Target, late competence development protein ComFB from Chromatiaceae (possibly one domain of it): MLSSIGNYFERLVMERIHGVLGENGSEFDTTYIEDLACVALNYLPPRYVRHAVDLASHLSDSDHRNMREEVSDAVNFAIATTQRRQGARDENLE

Starting nanobody and first reference, numbered sequentially along the chain: QVQLVESGGGLVQAGGSLRLSCAASGSLSNANAAGWYRQAPGKQRELVAAISRLGFIAYADSVKGRFTLSRDNAKNTVYLQMNSLKPEDTAVYYCNVIDYTEYWGQGTQVTVSS

In silico complex, binder last:
């Protein structure tokens, strides 16, 4: 396991997912949210870093804007194309 | 503020065709994702088809080869052409658009008689 490396997009993706779903996001199954993140991260180009804070400090305003647009596209794709699963609502009927 | 208006549903015999339209009012970017879900009585709402900003389309396995999703960005409209309809396709069809937040239409009934 590479514990010192992470994908820079991970936090941005999670923030965007919760932004799109809003307060309704707490009603969704945790595995659904994780599947959304996986779909979005696989849609995005790889961006692995050792120090996310250091990378962020070197990005221009236009770089930040471009990255947020990429994240928005990826998350919108994930939400539009992934079967919705809400927590517990009909759990007993499956 | 975005409102979605579905149209084109109705009653059709098995083997027939329908074309659903979803027109968006308000300020949508051309960079949104859009698609269709459906819900039959007693079942969970399921994905039918969706299209990304870049034009990638996903279809549910049960509709591949029979349904075609398209969009006209100039009209802010998403279309679902449904061919070779089966009684199993009977459901309320909901338009879904993902932009800064997600939007749902009120639904349009599709009924396929045997």
């Amino acid at each position: 396991m590479l514990s010192s490396i992470g994908n820079y997009f991970e936090r941005l993706v999670m923030e965007r997912i919760h932004g799109v779903l809003g307060e309704n996001g707490s009603e969704f199954d945790t595995t659904y949210i994780e599947d959304l993140a996986c779909v979005a991260l696989n849609y995005l180009p790889p961006r692995y870093v050792r120090h996310a804070v250091d990378l962020a400090s070197h990005l221009s305003d236009s770089d930040h804007r471009n990255m947020r647009e990429e994240v928005s596209d990826a998350v919108n794709f994930a939400i539009a194309t992934t079967q919705r699963r809400q927590g517990a609502r009909d759990e007993n009927l499956e | 503020q975005v409102q979605l208006v579905e149209s084109g549903g109705g009653l059709v015999q098995a083997g027939g065709s329908l074309r659903l339209s979803c027109a968006a009012s308000g300020s949508l970017s051309n960079a949104n994702a859009a698609g269709w879900y459906r819900q039959a009585p007693g079942k969970q709402r399921e994905l039918v088809a969706a299209i990304s900003r870049l034009g990638f389309i996903a279809y549910a396995d049960s509709v591949k080869g029979r349904f075609t999703l398209s969009r006209d960005n100039a009209k802010n409209t998403v279309y679902l052409q449904m061919n070779s309809l089966k009684p199993e396709d009977t459901a309320v069809y909901y338009c879904n658009v993902i932009d800064y937040t997600e939007y749902w239409g009120q639904g349009t009934q599709v009924t396929v008689s045997s």

All structures and effects on binding described here come from computation, not experiment.

## Variant 1

Q: What happens with the nanobody mutations Ala50→Ile and Ser52→Val in CDR2, plus Ile98→Glu in CDR3?

A: Predicted binding is greatly reduced, and no reliable pose emerges. In the reference, Ala50 rests against the target's Ala80 and Thr81, Ser52 against its Phe77, and Ile98 against its Asn76, Ile79 and Ala80. Added bulk or a charge on this largely nonpolar helix face could be responsible.

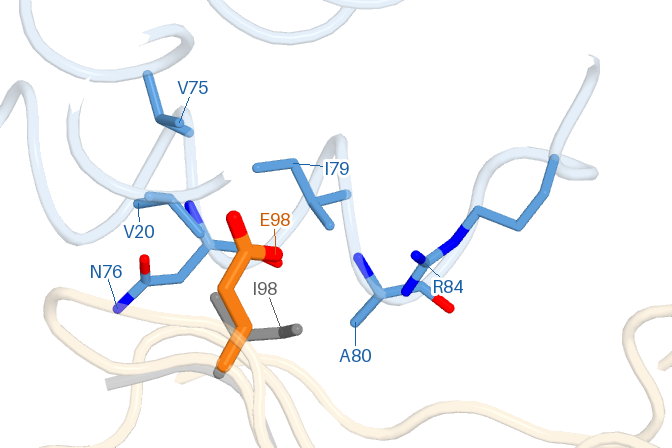
Ile98→Glu on the reference pose near Asn76, Ile79 and Ala80, with the old side chain gray, the new one orange and target residues blue. Here and below, any dashes link polar atoms that lie close in one sampled model; the text follows the consensus of the predictions, so the two can differ.

## Variant 2

Q: What about Ala50→Gly with the CDR3 mutations Ile98→Val and Tyr100→Ile?

A: The set is predicted to be very damaging, leaving the complex uncertain. Positions 50 and 98 both lose carbon that could pack against the target helix, while Tyr100, whose backbone hydrogen-bonds to target Arg16, loses its ring. No single mutation can be blamed.

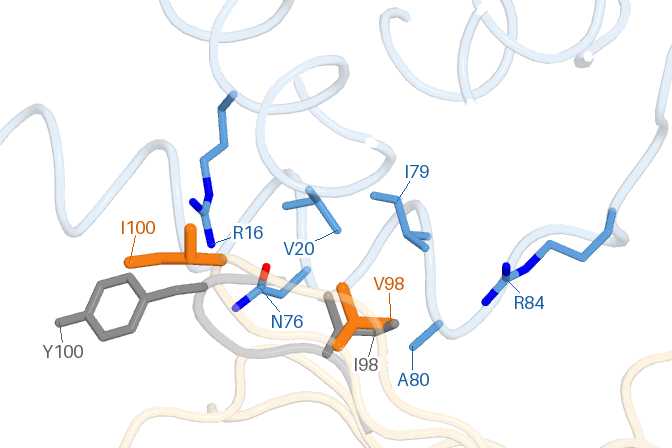
Ile98→Val and Tyr100→Ile on the reference pose, with target Arg16, Val20, Ile79 and Ala80.

## Variant 3

Q: How does Asp99→Tyr in CDR3 fare alone?

A: It is expected to hurt badly, and the nanobody cannot be placed with confidence. Asp99 hydrogen-bonds to target Arg16 through its backbone, which tyrosine could also do, so the small size or negative charge of aspartate may be what matters.

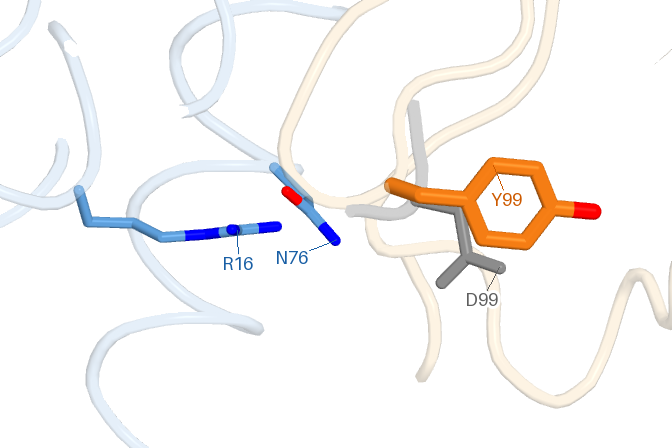
Asp99→Tyr on the reference pose, beside target Arg16 and Asn76.

## Variant 4

Q: What follows from Ala31→Gly and Ala33→Leu in CDR1, with Glu102→Trp in CDR3?

A: The predicted effect is strongly negative, with no dependable pose. Ala31 has no lasting target contact, but Ala33 lies against target Asn76, where leucine may not fit. Glu102 also gives up its salt bridge to target Arg84. These possible costs cannot be separated.

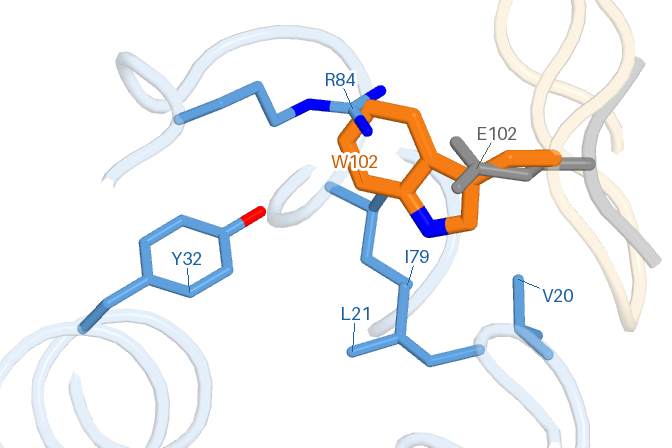
Glu102→Trp on the reference pose, near target Val20, Leu21, Ile79 and Arg84.

## Variant 5

Q: What does Leu54→Trp do in CDR2?

A: Predicted binding is reduced, and the pose becomes uncertain. Leu54 only grazes target Tyr43, so little direct contact is at stake. The larger ring may be hard to accommodate.

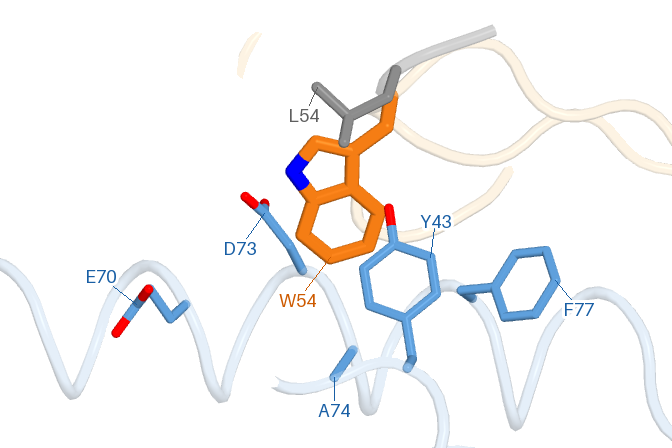
Leu54→Trp on the reference pose, near target Tyr43, Asp73 and Phe77.

## Variant 6

Q: What is the effect of Thr101→Lys in CDR3?

A: It is predicted to be advantageous, and this variant becomes the reference. Both side chains merely brush target Val20. Elsewhere, nanobody Ser52 gains packing against target Tyr43, while nanobody Asn96 loses its hydrogen bond to target Arg84. The contacts at 101 do not explain the gain.

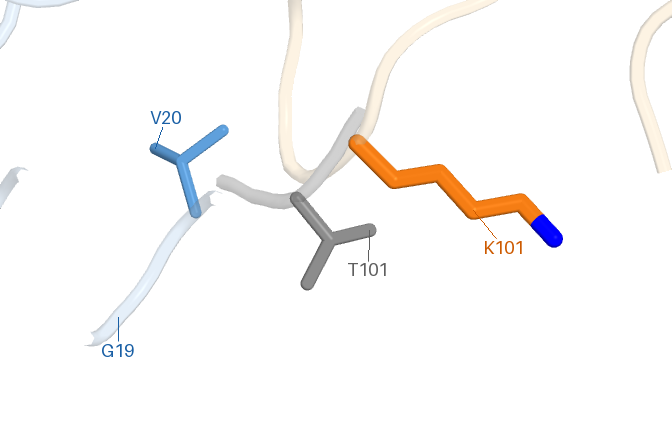
Thr101→Lys beside target Gly19 and Val20.

## Variant 7

Q: How do Ser52→Ile, Ile98→Arg and Asp99→Glu perform together?

A: Predicted binding falls sharply, and no credible pose remains. Isoleucine cannot make Ser52's hydrogen bond to target Tyr43, and arginine brings a long, charged chain to the target's Ile79 and Ala80. Either could be costly, as could lengthening Asp99, though it has only faint contacts in this reference.

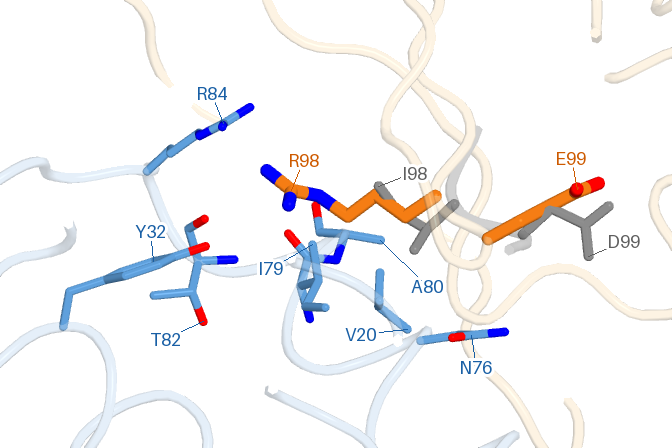
Ile98→Arg and Asp99→Glu on the reference pose, near target Val20, Asn76, Ile79 and Ala80.

## Variant 8

Q: What does Tyr100→Glu bring to CDR3?

A: Predicted binding is improved, and Glu100 is carried forward. Tyr100 only skims the target's Gly19 and Val20, whereas glutamate forms a salt bridge with its Arg16. The gain may come from that charge pairing, from removing a poorly used ring, or both.

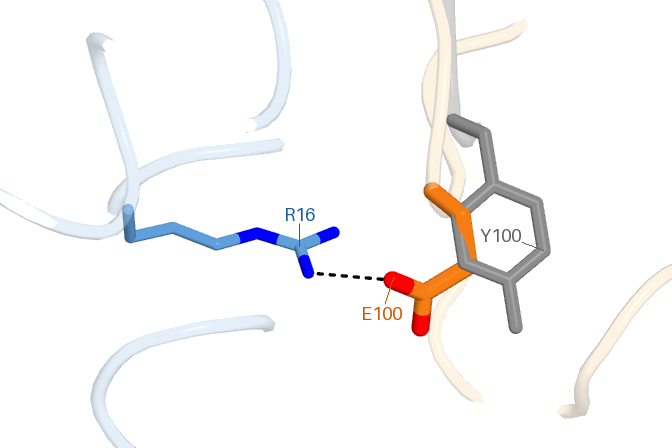
Tyr100→Glu beside target Arg16.

## Variant 9

Q: What happens with Glu102→Trp alone?

A: It is expected to hurt a great deal. The salt bridge to target Arg84 disappears and the pose shifts, with tryptophan against the target's Tyr43, Pro45, Glu70 and Asp73. Nanobody Ala58 gains contact with target Phe77, but Tyr37, Ala50 and Arg53 lose contacts with target Thr82, Ala80 and Asp73, respectively. The new packing apparently cannot repay those losses.

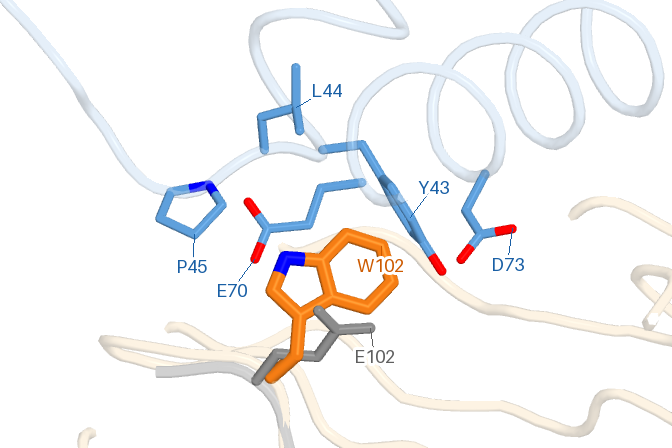
Glu102→Trp with the old nanobody laid onto the new pose, near target Tyr43, Pro45, Glu70 and Asp73.

## Variant 10

Q: And Ile98→Val alone?

A: The predicted effect is positive, making this the new reference. Valine keeps the packing against target Asn76, Ile79 and Ala80, although the backbone hydrogen bond to Asn76 goes, as does the bond from nanobody Tyr37 to target Thr82. A smaller nonpolar group may fit more easily, but the contacts alone do not account for the improvement.

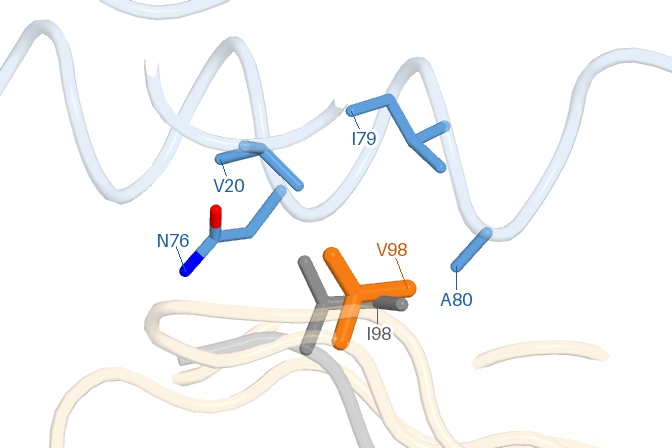
Ile98→Val against target Asn76, Ile79 and Ala80.

## Variant 11

Q: How does the same substitution fare in CDR2, as Ile51→Val?

A: Predicted binding is essentially unchanged, and the reference keeps Ile51. Both residues make only glancing contact with target Phe77, so the missing carbon probably contributes little.

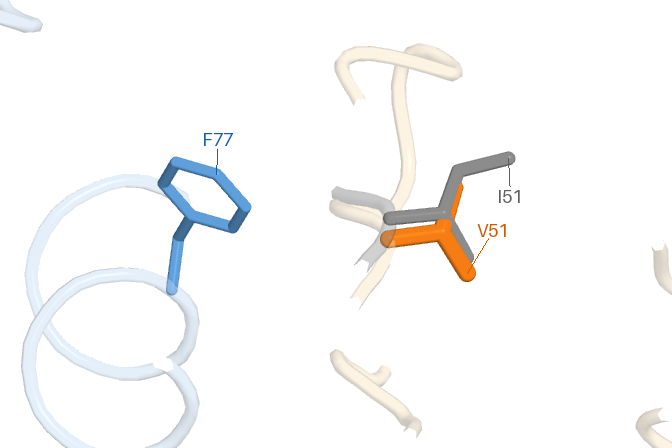
Ile51→Val near target Phe77.

## Variant 12

Q: What results from Ser52→Ile and Arg53→Tyr in CDR2, with Glu100→Asp?

A: The combination is predicted to be highly damaging and yields no trustworthy pose. It removes the Ser52 hydroxyl that bonds to target Tyr43 and the Arg53 charge that pairs with target Asp73, and it shortens the acid reaching target Arg16. Their separate effects are unknown.

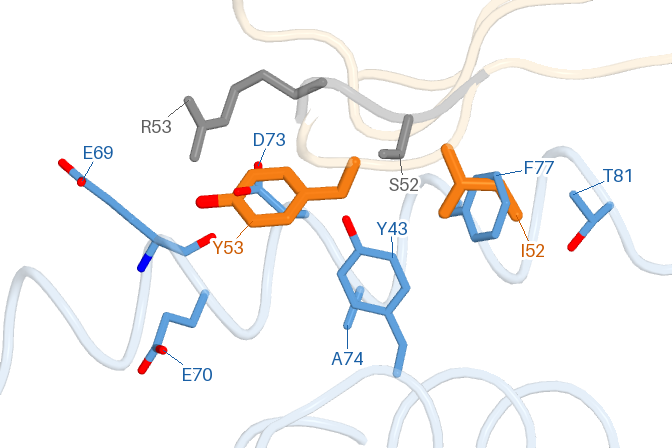
Arg53→Tyr and Ser52→Ile on the reference pose, near target Tyr43, Asp73 and Phe77.

## Variant 13

Q: What does Ser52→Tyr do by itself?

A: Predicted binding is severely reduced, with no settled pose. Serine nestles against target Tyr43 and Phe77, and tyrosine retains a hydroxyl but adds a ring. Every larger residue tried here belongs to a much poorer variant, suggesting limited space, though only this one isolates the position.

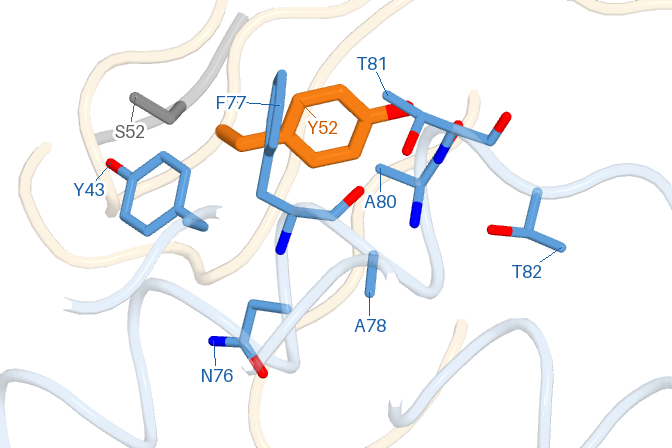
Ser52→Tyr on the reference pose, near target Tyr43, Phe77 and Thr81.

## Variant 14

Q: What is the outcome of Glu100→Met?

A: It is predicted to be tolerated, with no real change, so Glu100 stays. Methionine loses the salt bridge and only lightly contacts target Arg16, Gly19 and Val20. The charge pair thus seems dispensable, and variant 8 may owe more to replacing tyrosine with a flexible chain.

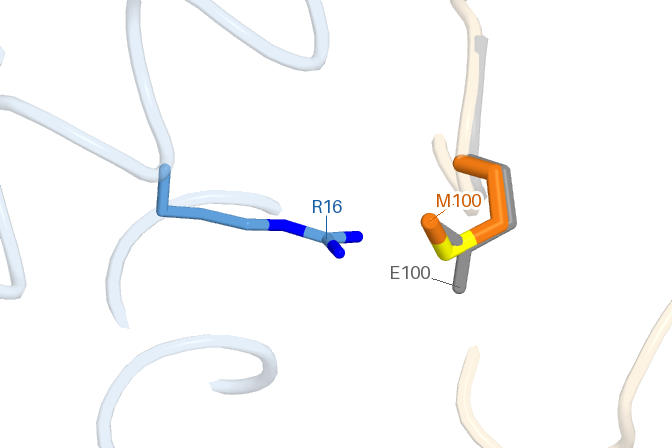
Glu100→Met beside target Arg16.

## Variant 15

Q: How do Ala31→Val, Arg53→Gly and Glu102→Trp behave together?

A: They are expected to help, and all three enter the reference. The pose shifts, and Trp102, in place of the salt bridge to target Arg84, packs among the target's Val20, Leu21, Asn24, Phe28, Ile79 and Gln83, with a backbone hydrogen bond to Asn24. This largely hydrophobic site suits a broad ring.

Val31 keeps a backbone bond to target Asn76 and adds packing on Glu69 and Asp73. Gly53 trades arginine's salt bridge and packing with Asp73 for a backbone bond. Nanobody Tyr37 gains contacts with target Gln83, Ala50 moves from target Ala80 to Phe77, and Ser52 leaves target Tyr43. Given variant 9, tryptophan seems to depend on its context, which now also includes Val98, so no mutation earns the credit alone.

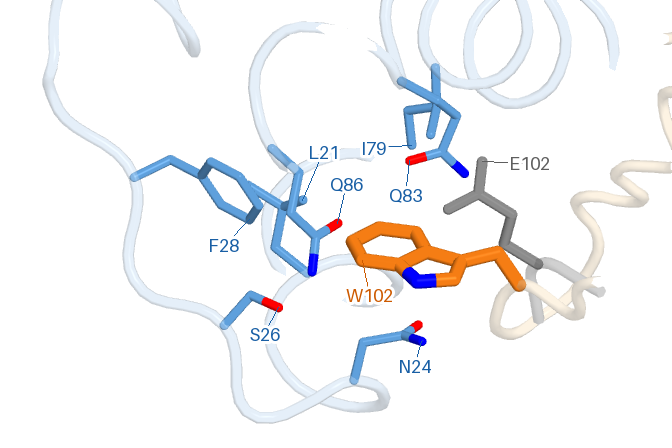
Glu102→Trp among target Leu21, Asn24, Phe28, Ile79 and Gln83.

## Variant 16

Q: What about Asn30→Met in CDR1, Phe56→Tyr in CDR2 and Trp102→Thr?

A: The predicted effect is large and negative. Threonine hardly reaches target Ile79 and Gln83, Met30 loses asparagine's hydrogen bond to target Glu69, and Tyr56 keeps target Tyr43 but loses Phe77. Nanobody Val31 also loses its contacts, although Ser52 regains its bond to Tyr43. Emptying the tryptophan site is a plausible cause, but it is not isolated.

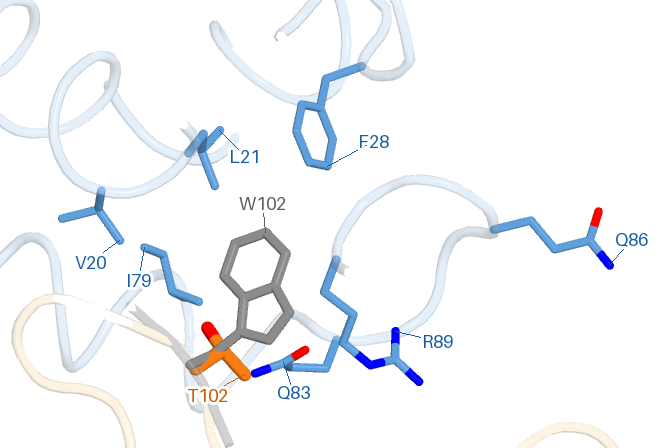
Trp102→Thr near target Val20, Leu21, Phe28, Ile79 and Gln83.

## Variant 17

Q: How does Asp99→Tyr fare in the current reference?

A: Predicted binding is reduced. Tyr99 keeps the backbone hydrogen bond to target Arg16 and adds one to Asn76, but nanobody Asn30 loses its bond to target Glu69, and Ala50 its packing on target Phe77. A local gain appears to be outweighed by disturbance elsewhere.

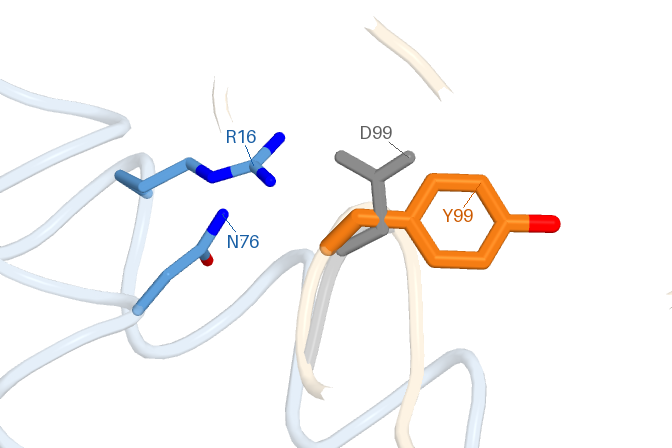
Asp99→Tyr beside target Arg16 and Asn76.

## Variant 18

Q: What does Phe56→Leu do?

A: The predicted effect is about neutral, and Phe56 is retained. Leucine still packs against target Tyr43 and Phe77, while nanobody Trp102 loses contact with target Gln83. Nonpolar bulk seems sufficient at 56, without an aromatic ring.

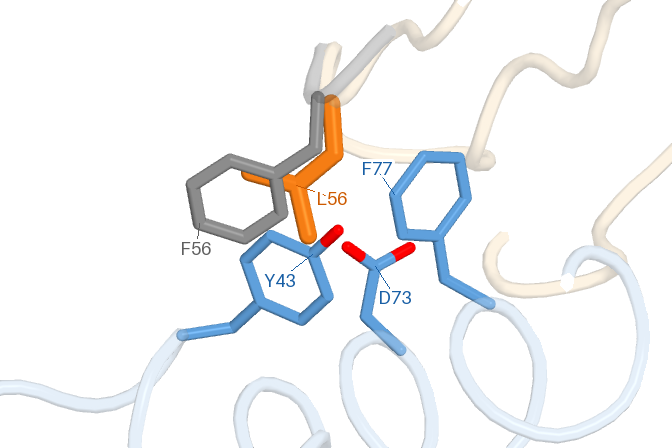
Phe56→Leu near target Tyr43, Asp73 and Phe77.

## What the predictions favor

Variant 15 is the best design overall, with a confidently modelled interface and predicted binding greatly improved over the start. It carries Ala31→Val, Arg53→Gly, Ile98→Val, Tyr100→Glu, Thr101→Lys and Glu102→Trp.

Its sequence: QVQLVESGGGLVQAGGSLRLSCAASGSLSNVNAAGWYRQAPGKQRELVAAISGLGFIAYADSVKGRFTLSRDNAKNTVYLQMNSLKPEDTAVYYCNVVDEKWYWGQGTQVTVSS

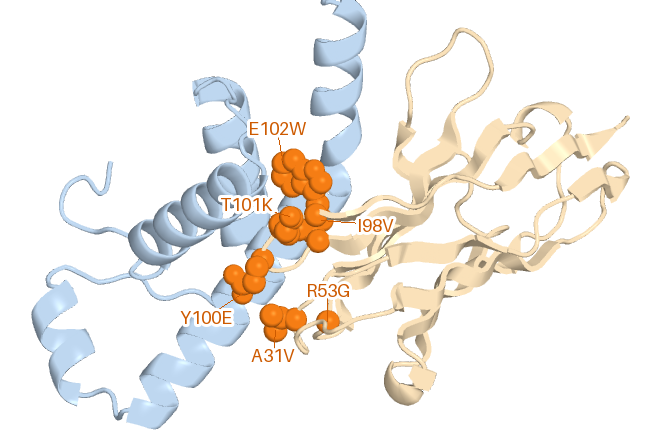
The whole final complex, with the target pale blue, the nanobody pale orange and side chains that differ from the start as orange spheres.

The predictions favor a close fit along the target helix from Glu69 to Gln83. On the nanobody, that means compact residues at 33, 50 and 52, valine at 98 against target Ile79 and Ala80, and phenylalanine or leucine at 56 against target Tyr43 and Phe77. Asn30 and the backbone at 31, 53 and 54 supply hydrogen bonds to the helix, while framework Tyr37, Leu47 and Trp104 cover its far end.

In CDR3, they favor tryptophan at 102 in the hydrophobic site around target Val20, Leu21, Phe28 and Ile79, but only alongside Val31, Gly53 and Val98 among the combinations tried. Near target Arg16, they favor aspartate at 99 and glutamate or methionine at 100, with lysine preferred to threonine at 101 for unclear reasons.

They disfavor large rings at 52, 54 and 99. Charge at 98 also looks risky, although it appears only together with other mutations.